Client: The target is an HTH marR-type domain-containing protein: MDLRKLSQLLYQIKIISQEGTALFEKKTGFSLTRYELLMFLSEHGECLQSQIQLEMKIDNAAISRHLKILEEKGYVIRKRNPENNREVFVLLSEKATKELAQCEKDHQNSNNSLCLSLSEKELIELTRLLDKLYQNTDE

The starting nanobody is: EVQLVESGGGLVQPGGSLTLSCAASGFTFSKYAMAWYRQAPGKKRELVAYINDKGIINYMKSVKGRFTISRDNAKNSVYLQMNSLRAEDTAVYYCAARRNWFGLGYWGQGTLVTVSS

Predicted complex (target, then binder):
């Protein structure tokens, strides 16, 4: 693959990402990153901030900024570890739990779905291909 | 061609033990986080145990101390040792794999665990 074809592919991915995130926020009221952060907490329960940073591949400054916004909106609660003042535990608030459930109901009831026009088979194959591309960023 | 195949489910009495296994193929296993989820009738699917590619482990509160997740990258397998089983542990247990938190992930078809006298 020559450099020009590679650059065209990466640019297409960039544009799709930009438009998809803008549409997601317009339809749901959540930024995509903060929504995924809330979903991480919904699934994993109370976590260290450092674990969230590691798992979501978010740099230290960005994770602090996102959590501050979520805390100010009442979606997360942050608690310092009494055994180690540098450790911060993060948990999902009841408000966020209810609003996430409502957001899912609204999406399923909407004819203007955020779903890509892809079959289940195509989504699985796309995920496989994206995982293959991701390998290059870890190594 | 990705496959996650669970096994080891069955009927067991309260206080008993089971080991669930999940054999994976079609992806680079060592680069994926692996998890066990469960879904009881009428309930939402919930994360039971999680082990990432760097060995970070999480358990849901109600199973901590009773269940142990482990992985064997040479055998492309993840395991869930379930001890001191209770009736509320009855569910279909699913194996899941994610390269990162953000992906759609891969899911097995599930194995039924029933805890009953």
């Amino acid at each position: 693959m020559d450099l020009r074809k590679l650059s065209q592919l990466l640019y297409q991915i960039k544009i799709i990402s930009q438009e998809g995130t803008a549409l997601f926020e317009k339809k749901t009221g959540f930024s995509l990153t903060r929504y995924e952060l809330l979903m991480f907490l919904s699934e994993h329960g109370e976590c260290l901030q450092s674990q969230i940073q590691l798992e979501m591949k978010i740099d230290n400054a960005a994770i602090s900024r996102h959590l501050k916004i979520l805390e100010e909106k009442g979606y997360v609660i942050r608690k310092r570890n009494p055994e180690n003042n540098r450790e911060v535990f993060v948990l999902l608030s009841e408000k966020a739990t209810k609003e996430l459930a409502q957001c899912e109901k609204d999406h399923q009831n909407s004819n203007n779905s955020l779903c890509l026009s892809l079959s289940e088979k195509e989504l699985i194959e796309l995920t496989r291909l994206l995982d293959k591309l991701y390998q290059n960023t870890d190594e | 061609e990705v496959q996650l195949v669970e096994s080891g489910g069955g009927l067991v009495q309260p206080g008993g033990s089971l080991t669930l296994s999940c054999a994976a193929s079609g992806f680079t296993f060592s680069k994926y986080a692996m998890a066990w989820y469960r879904q009881a009738p009428g309930k939402k699917r919930e994360l039971v145990a999680y082990i990432n590619d760097k060995g970070i482990i999480n358990y849901m509160k109600s199973v901590k101390g009773r269940f142990t997740i482990s992985r064997d990258n040479a055998k492309n397998s993840v395991y869930l040792q379930m001890n001191s089983l209770r009736a509320e542990d009855t569910a279909v247990y699913y194996c899941a794999a994610r390269r990162n938190w953000f992906g759609l992930g891969y899911w097995g078809q599930g194995t039924l665990v029933t805890v009953s006298s």

How does it sit?

Consultant: The structures and binding effects here all come from computation, not measurement. Numbering runs sequentially along each chain, without an antibody scheme.

The binder covers a largely helical, acidic surface. Its Tyr37 and Arg98 meet target Glu43 with a hydrogen bond and a salt bridge, while its Tyr50 and Asn52 hydrogen-bond to target Glu55. In CDR3, Trp101 rests against target Met39, Phe40, Glu43 and Met56, and Phe102 also meets that Met56.

Client: What does R99L do in CDR3?

Consultant: Predicted binding is about the same, so the starting design remains the baseline. Leucine keeps arginine's contacts with target Asp131, Tyr134 and Gln135 but gives up the salt bridge to Asp138, suggesting that this charge pair adds little.

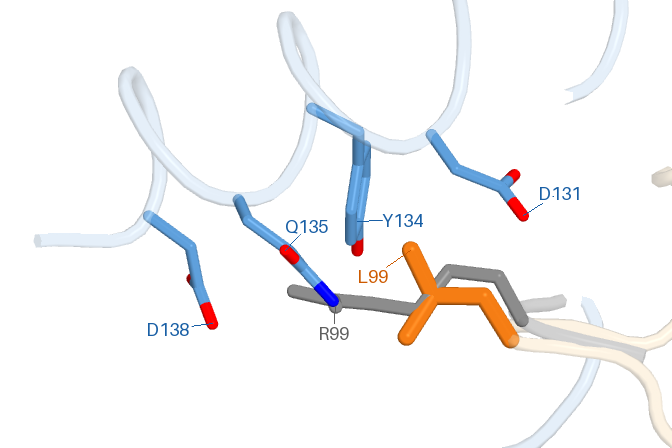
R99L beside target Asp131, Tyr134, Gln135 and Asp138, with the old side chain gray, the new one orange and target residues blue. Here and below, any dashes link polar atoms that lie close in one sampled model; the discussion ignores those that don't recur across predictions.

Client: And I56G, in CDR2?

Consultant: It is expected to hurt, and is dropped. Isoleucine only grazes target Gln51 and Leu54, and the variant cannot be placed reliably, so contacts explain little. Glycine may make the loop too flexible.

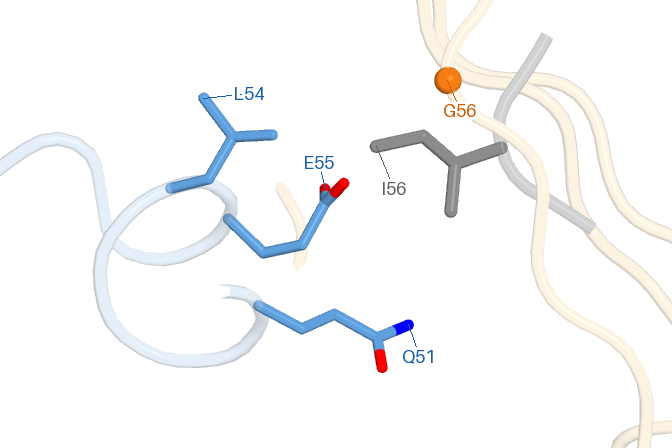
I56G near target Gln51, Leu54 and Glu55.

Client: How about A33S+K54R+R99L, with an edit in each CDR?

Consultant: That is a predicted gain and becomes the baseline. Binder position 33 makes no steady contact either way, and Leu99 behaves as before. Binder Lys54 sits near target Lys57, whereas Arg54 stays clear, which may ease repulsion. Elsewhere, binder Tyr106 settles against target Arg128, and binder Asn52 loses its bond to target Glu55. No single edit can be given the credit.

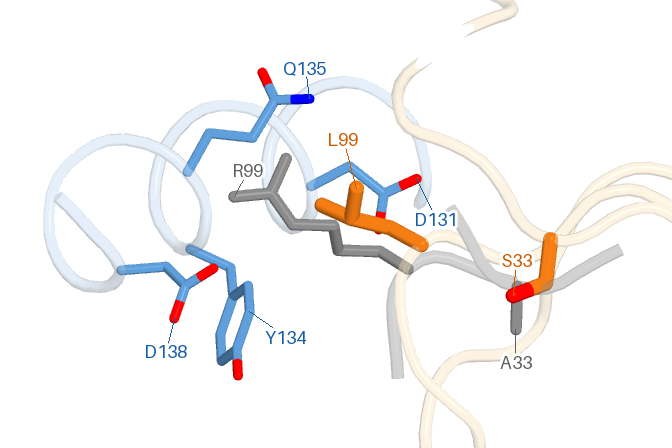
R99L and A33S, with target Asp131, Tyr134, Gln135 and Asp138.

Client: What about K31E+Y32R+G105P, across CDR1 and CDR3?

Consultant: The prediction hardly moves, and the baseline stands. Binder Tyr32's hydrogen bond to target Asp131 gives way to Arg32 brushing target Gln135. Binder position 31 stays peripheral, and Pro105 lacks glycine's faint contact with target Thr127. CDR2 gains contacts while CDR3 loses some, perhaps balancing out.

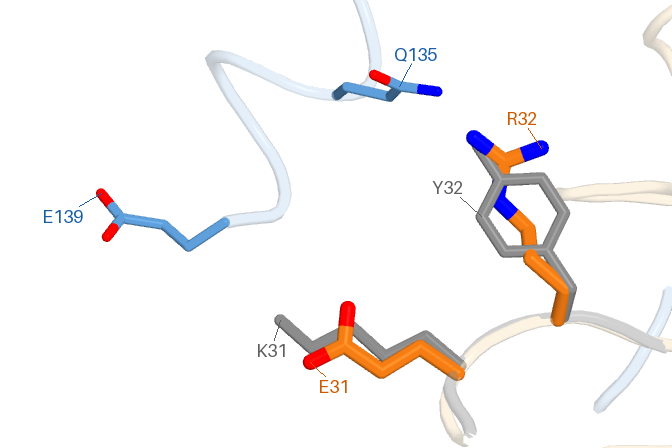
Y32R and K31E near target Gln135 and Glu139, with the old binder laid onto the new pose.

Client: And D53N, in CDR2?

Consultant: No real change is predicted, so it is not kept. Neither side chain steadily touches the target, which probably explains why removing the charge matters so little.

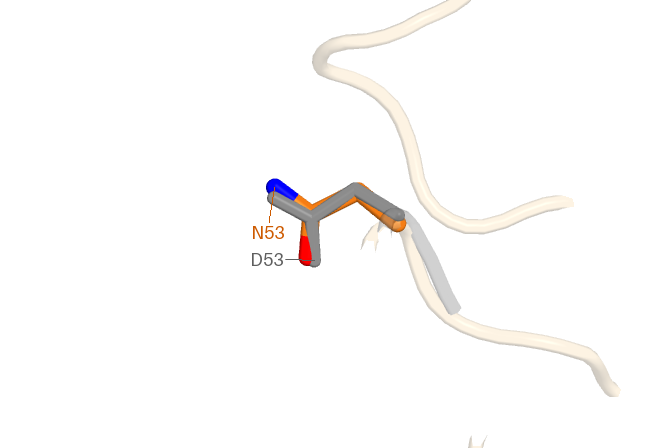
D53N, with no target residue close enough to draw.

Client: What happens with Y32K+W101M+F102E?

Consultant: A large predicted loss, and the edits are discarded. In the baseline, binder Tyr32 bonds to target Asp131. Binder Trp101 lies against target Glu36, Met39, Phe40, His44 and Met56 and bonds to Glu43, while binder Phe102 meets target Met56 and Lys57. The variant has no dependable placement. Removing these aromatic rings together may cost too much packing, but their shares cannot be separated.

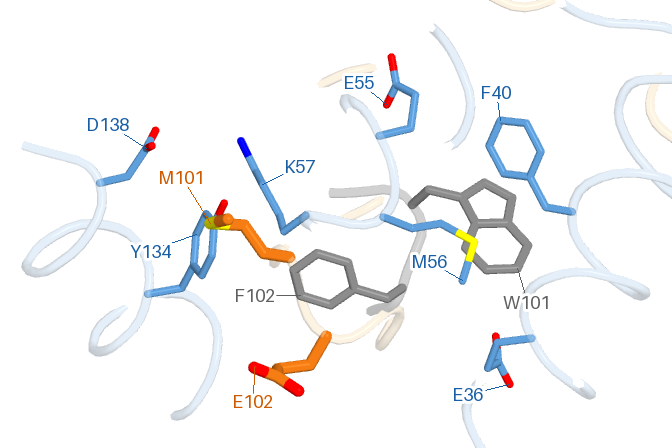
W101M and F102E laid onto the earlier design's pose, near target Glu36, Phe40, Met56 and Lys57.

Client: And Y32N+Y50F+W101R?

Consultant: Predicted binding is far weaker, so the baseline holds. The same binder Tyr32 and Trp101 are replaced, and CDR2's Tyr50, here only skimming target His44 and Gln51, loses its hydroxyl. With no trustworthy pose for the variant, the cause stays uncertain.

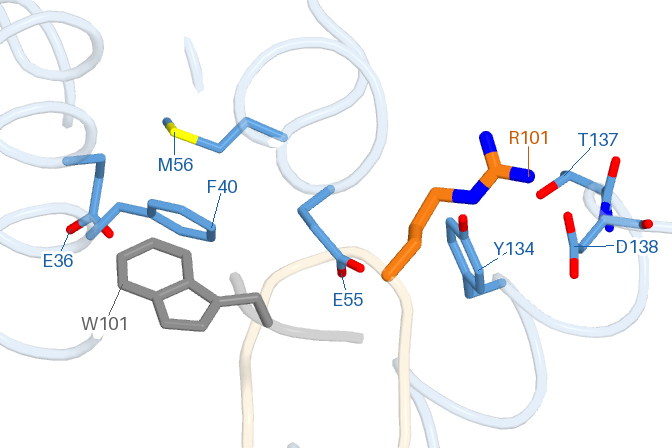
W101R laid onto the earlier design's pose, near target Glu36, Phe40, Glu55 and Met56.

Client: What does G105Q do in CDR3?

Consultant: It outperforms the baseline in silico by a wide margin and takes its place. Local contacts don't explain this: glycine grazes target Thr127, and glutamine has no steady partner. Elsewhere, binder Asn52 regains its bond to target Glu55, and binder Arg54 and Ile56 settle against target Leu54 and Gln51, respectively. Binder Tyr32 and Leu99 leave target Asp131. Glutamine may reshape the loop favorably, though the round containing Pro105 gains the same CDR2 contacts without benefit.

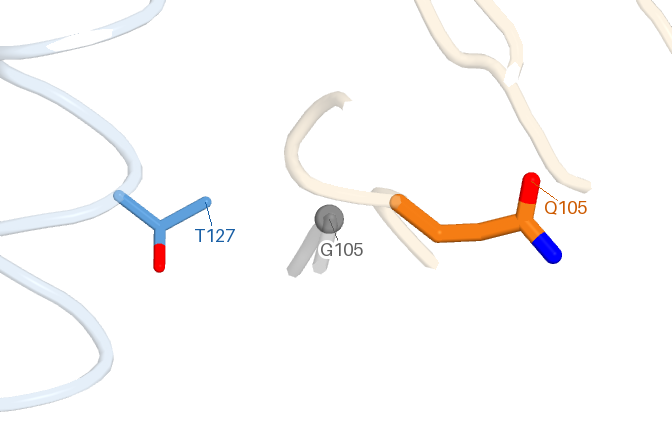
G105Q near target Thr127.

Client: How does Y50F+R98L+L99V fare?

Consultant: It is predicted to weaken binding greatly and is set aside. In the baseline, binder Tyr50 hydrogen-bonds to target Glu55, binder Arg98 pairs with target Glu43 and bonds to His44, and binder Leu99 touches target Gln135. The variant's pose is uncertain, but phenylalanine and leucine cannot supply those polar links, a plausible cause.

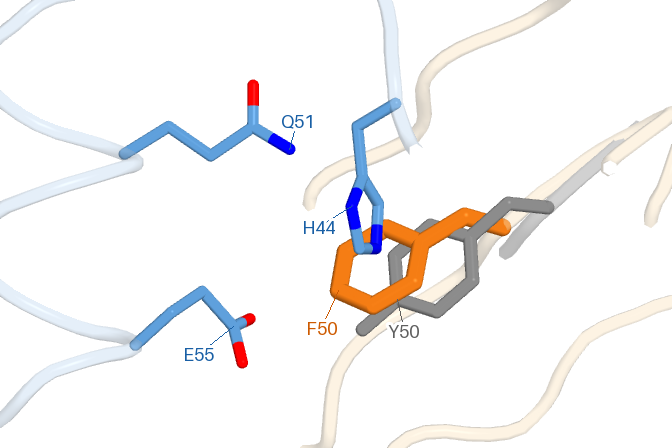
Y50F beside target His44, Gln51 and Glu55.

Client: And I56S+F102Y+G103S, in CDR2 and CDR3?

Consultant: This underperforms badly in silico and is not carried forward. Binder Ser56 barely reaches target Gln51, where isoleucine sits snugly. Binder Tyr102 only brushes target Lys57 and Tyr134, which phenylalanine rests against. Binder Ser103 adds a hydrogen bond to target Asp131, but binder Arg98 loses its bond to target His44, and binder Arg54 nears the like-charged target Lys57. Looser packing may contribute, though no edit is isolated.

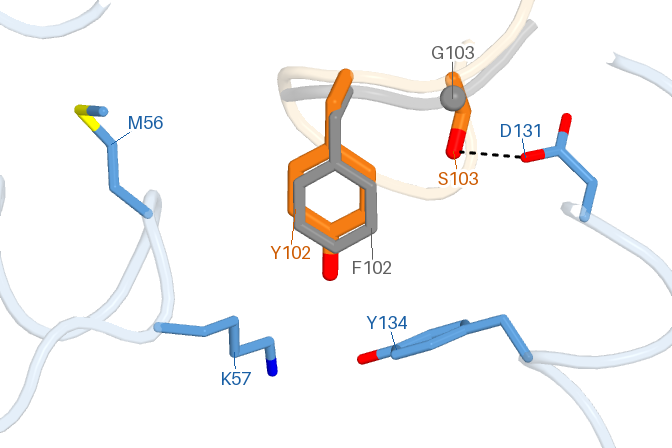
F102Y and G103S with target Met56, Lys57, Asp131 and Tyr134.

Client: What about W101E alone?

Consultant: Predicted binding is roughly level, and tryptophan stays. Binder Trp101 bonds to target Glu36 and lies against Met39 and Phe40. Glutamate keeps the Phe40 contact and bonds to target His44, although it nears the acidic Glu43 and Glu55. Binder Leu99 gains contact with target Asp131 and Tyr134, which may compensate. The indole ring thus seems dispensable in this baseline.

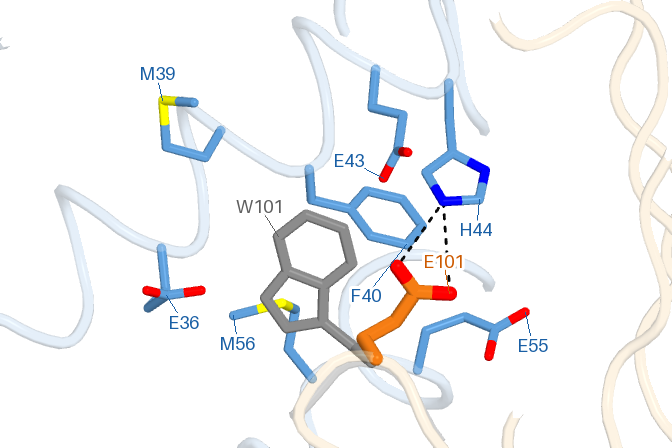
W101E among target Glu36, Met39, Phe40, Glu43, His44 and Glu55.

Client: What comes of R54T+N58G+G103H, in CDR2 and CDR3?

Consultant: It is expected to hurt severely, so the baseline is unchanged. Binder Thr54 lacks arginine's contact with target Leu54, and binder Gly58 lacks asparagine's hydrogen bonds to target His44 and Gln51. Binder His103 gains packing against target Asp131 and Tyr134, but binder Tyr50 switches from target Glu55 to Gln51, and binder Arg98 releases target His44. Disruption of this polar network is a plausible explanation.

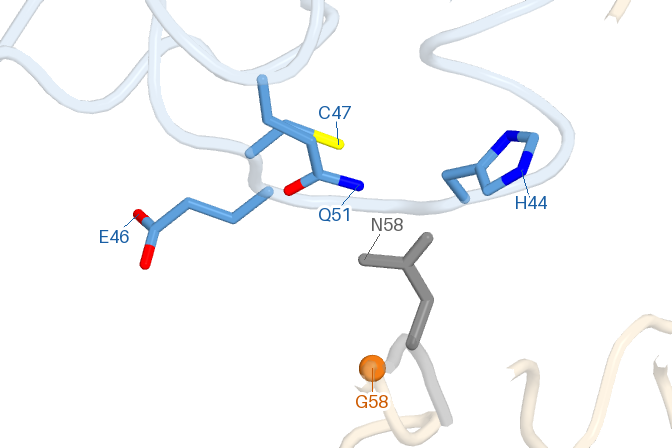
N58G near target His44, Glu46, Cys47 and Gln51.

Client: And S33Q, in CDR1?

Consultant: It is essentially a tie in silico, so serine stays. The longer glutamine turns a faint contact with target Glu55 into a hydrogen bond. Binder Tyr50 and Asn52 already serve that carboxylate, so another donor may add little.

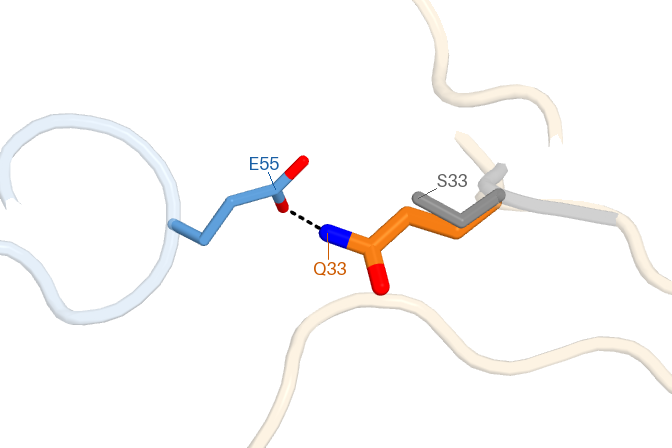
S33Q beside target Glu55.

Client: What does G103S do by itself?

Consultant: Little changes in predicted binding, and glycine is retained. Glycine skims target Thr127 and Asp131, whereas serine bonds to Asp131, perhaps offset by binder Leu104 losing contact with target Arg128. The loss with I56S+F102Y+G103S therefore probably comes from the other edits or their combination.

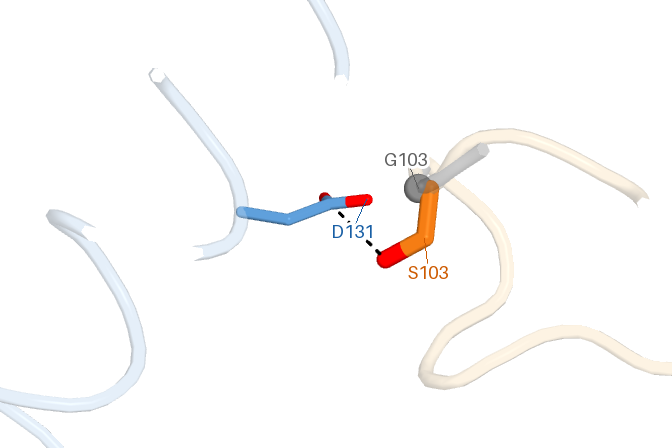
G103S beside target Asp131.

Client: And Y50L, in CDR2?

Consultant: That is a predicted loss, so tyrosine stays. Tyrosine lies against target His44 and Glu55 and hydrogen-bonds to the latter, while leucine scarcely reaches His44. Binder Asn58 and Arg98 also lose their bonds to that histidine, suggesting that tyrosine helps position its neighbors.

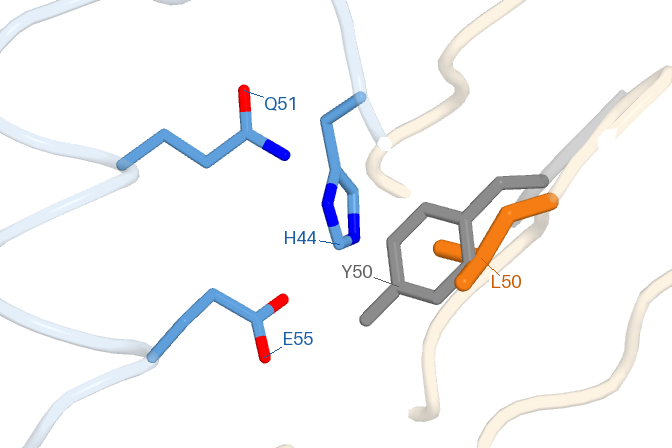
Y50L beside target His44, Gln51 and Glu55.

Client: Which design is best overall?

Consultant: The one carrying A33S+K54R+R99L+G105Q, with far stronger predicted binding than the start and a confidently modelled interface: EVQLVESGGGLVQPGGSLTLSCAASGFTFSKYSMAWYRQAPGKKRELVAYINDRGIINYMKSVKGRFTISRDNAKNSVYLQMNSLRAEDTAVYYCAARLNWFGLQYWGQGTLVTVSS

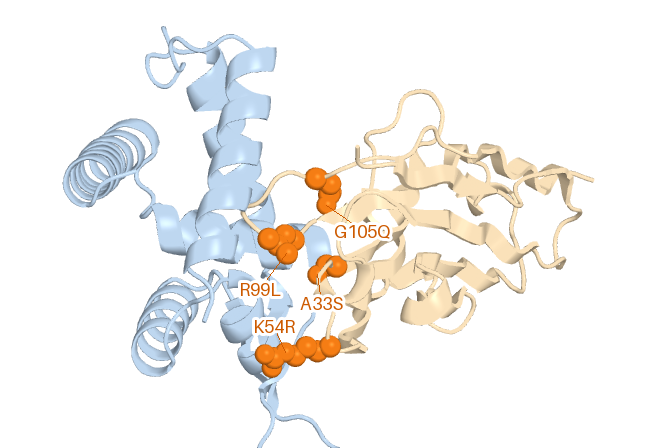
The final complex, with the target pale blue, the binder pale orange and side chains that differ from the start as orange spheres.

Client: So what does this target want from a binder?

Consultant: The predictions favor a polar network around target Glu43, His44, Gln51 and Glu55. The binder supplies it through a positive Arg98, hydroxyl-bearing rings at Tyr37 and Tyr50, and amides at Asn52 and Asn58. Of these, only Tyr50 is probed alone.

They also favor nonpolar packing from binder Ile56 and probably Phe102, while binder Leu104 lies along target Ile124, Thr127 and Arg128. Glutamine at binder position 105 gives the clearest predicted gain, apparently indirectly. Binder position 99 accepts arginine or leucine, and 101 accepts tryptophan or glutamate.

The predictions argue against glycine at binder position 56, leucine at 50, and removing several aromatic or network side chains at once. Extra hydrogen bonds from binder positions 33 or 103 bring no expected benefit on their own.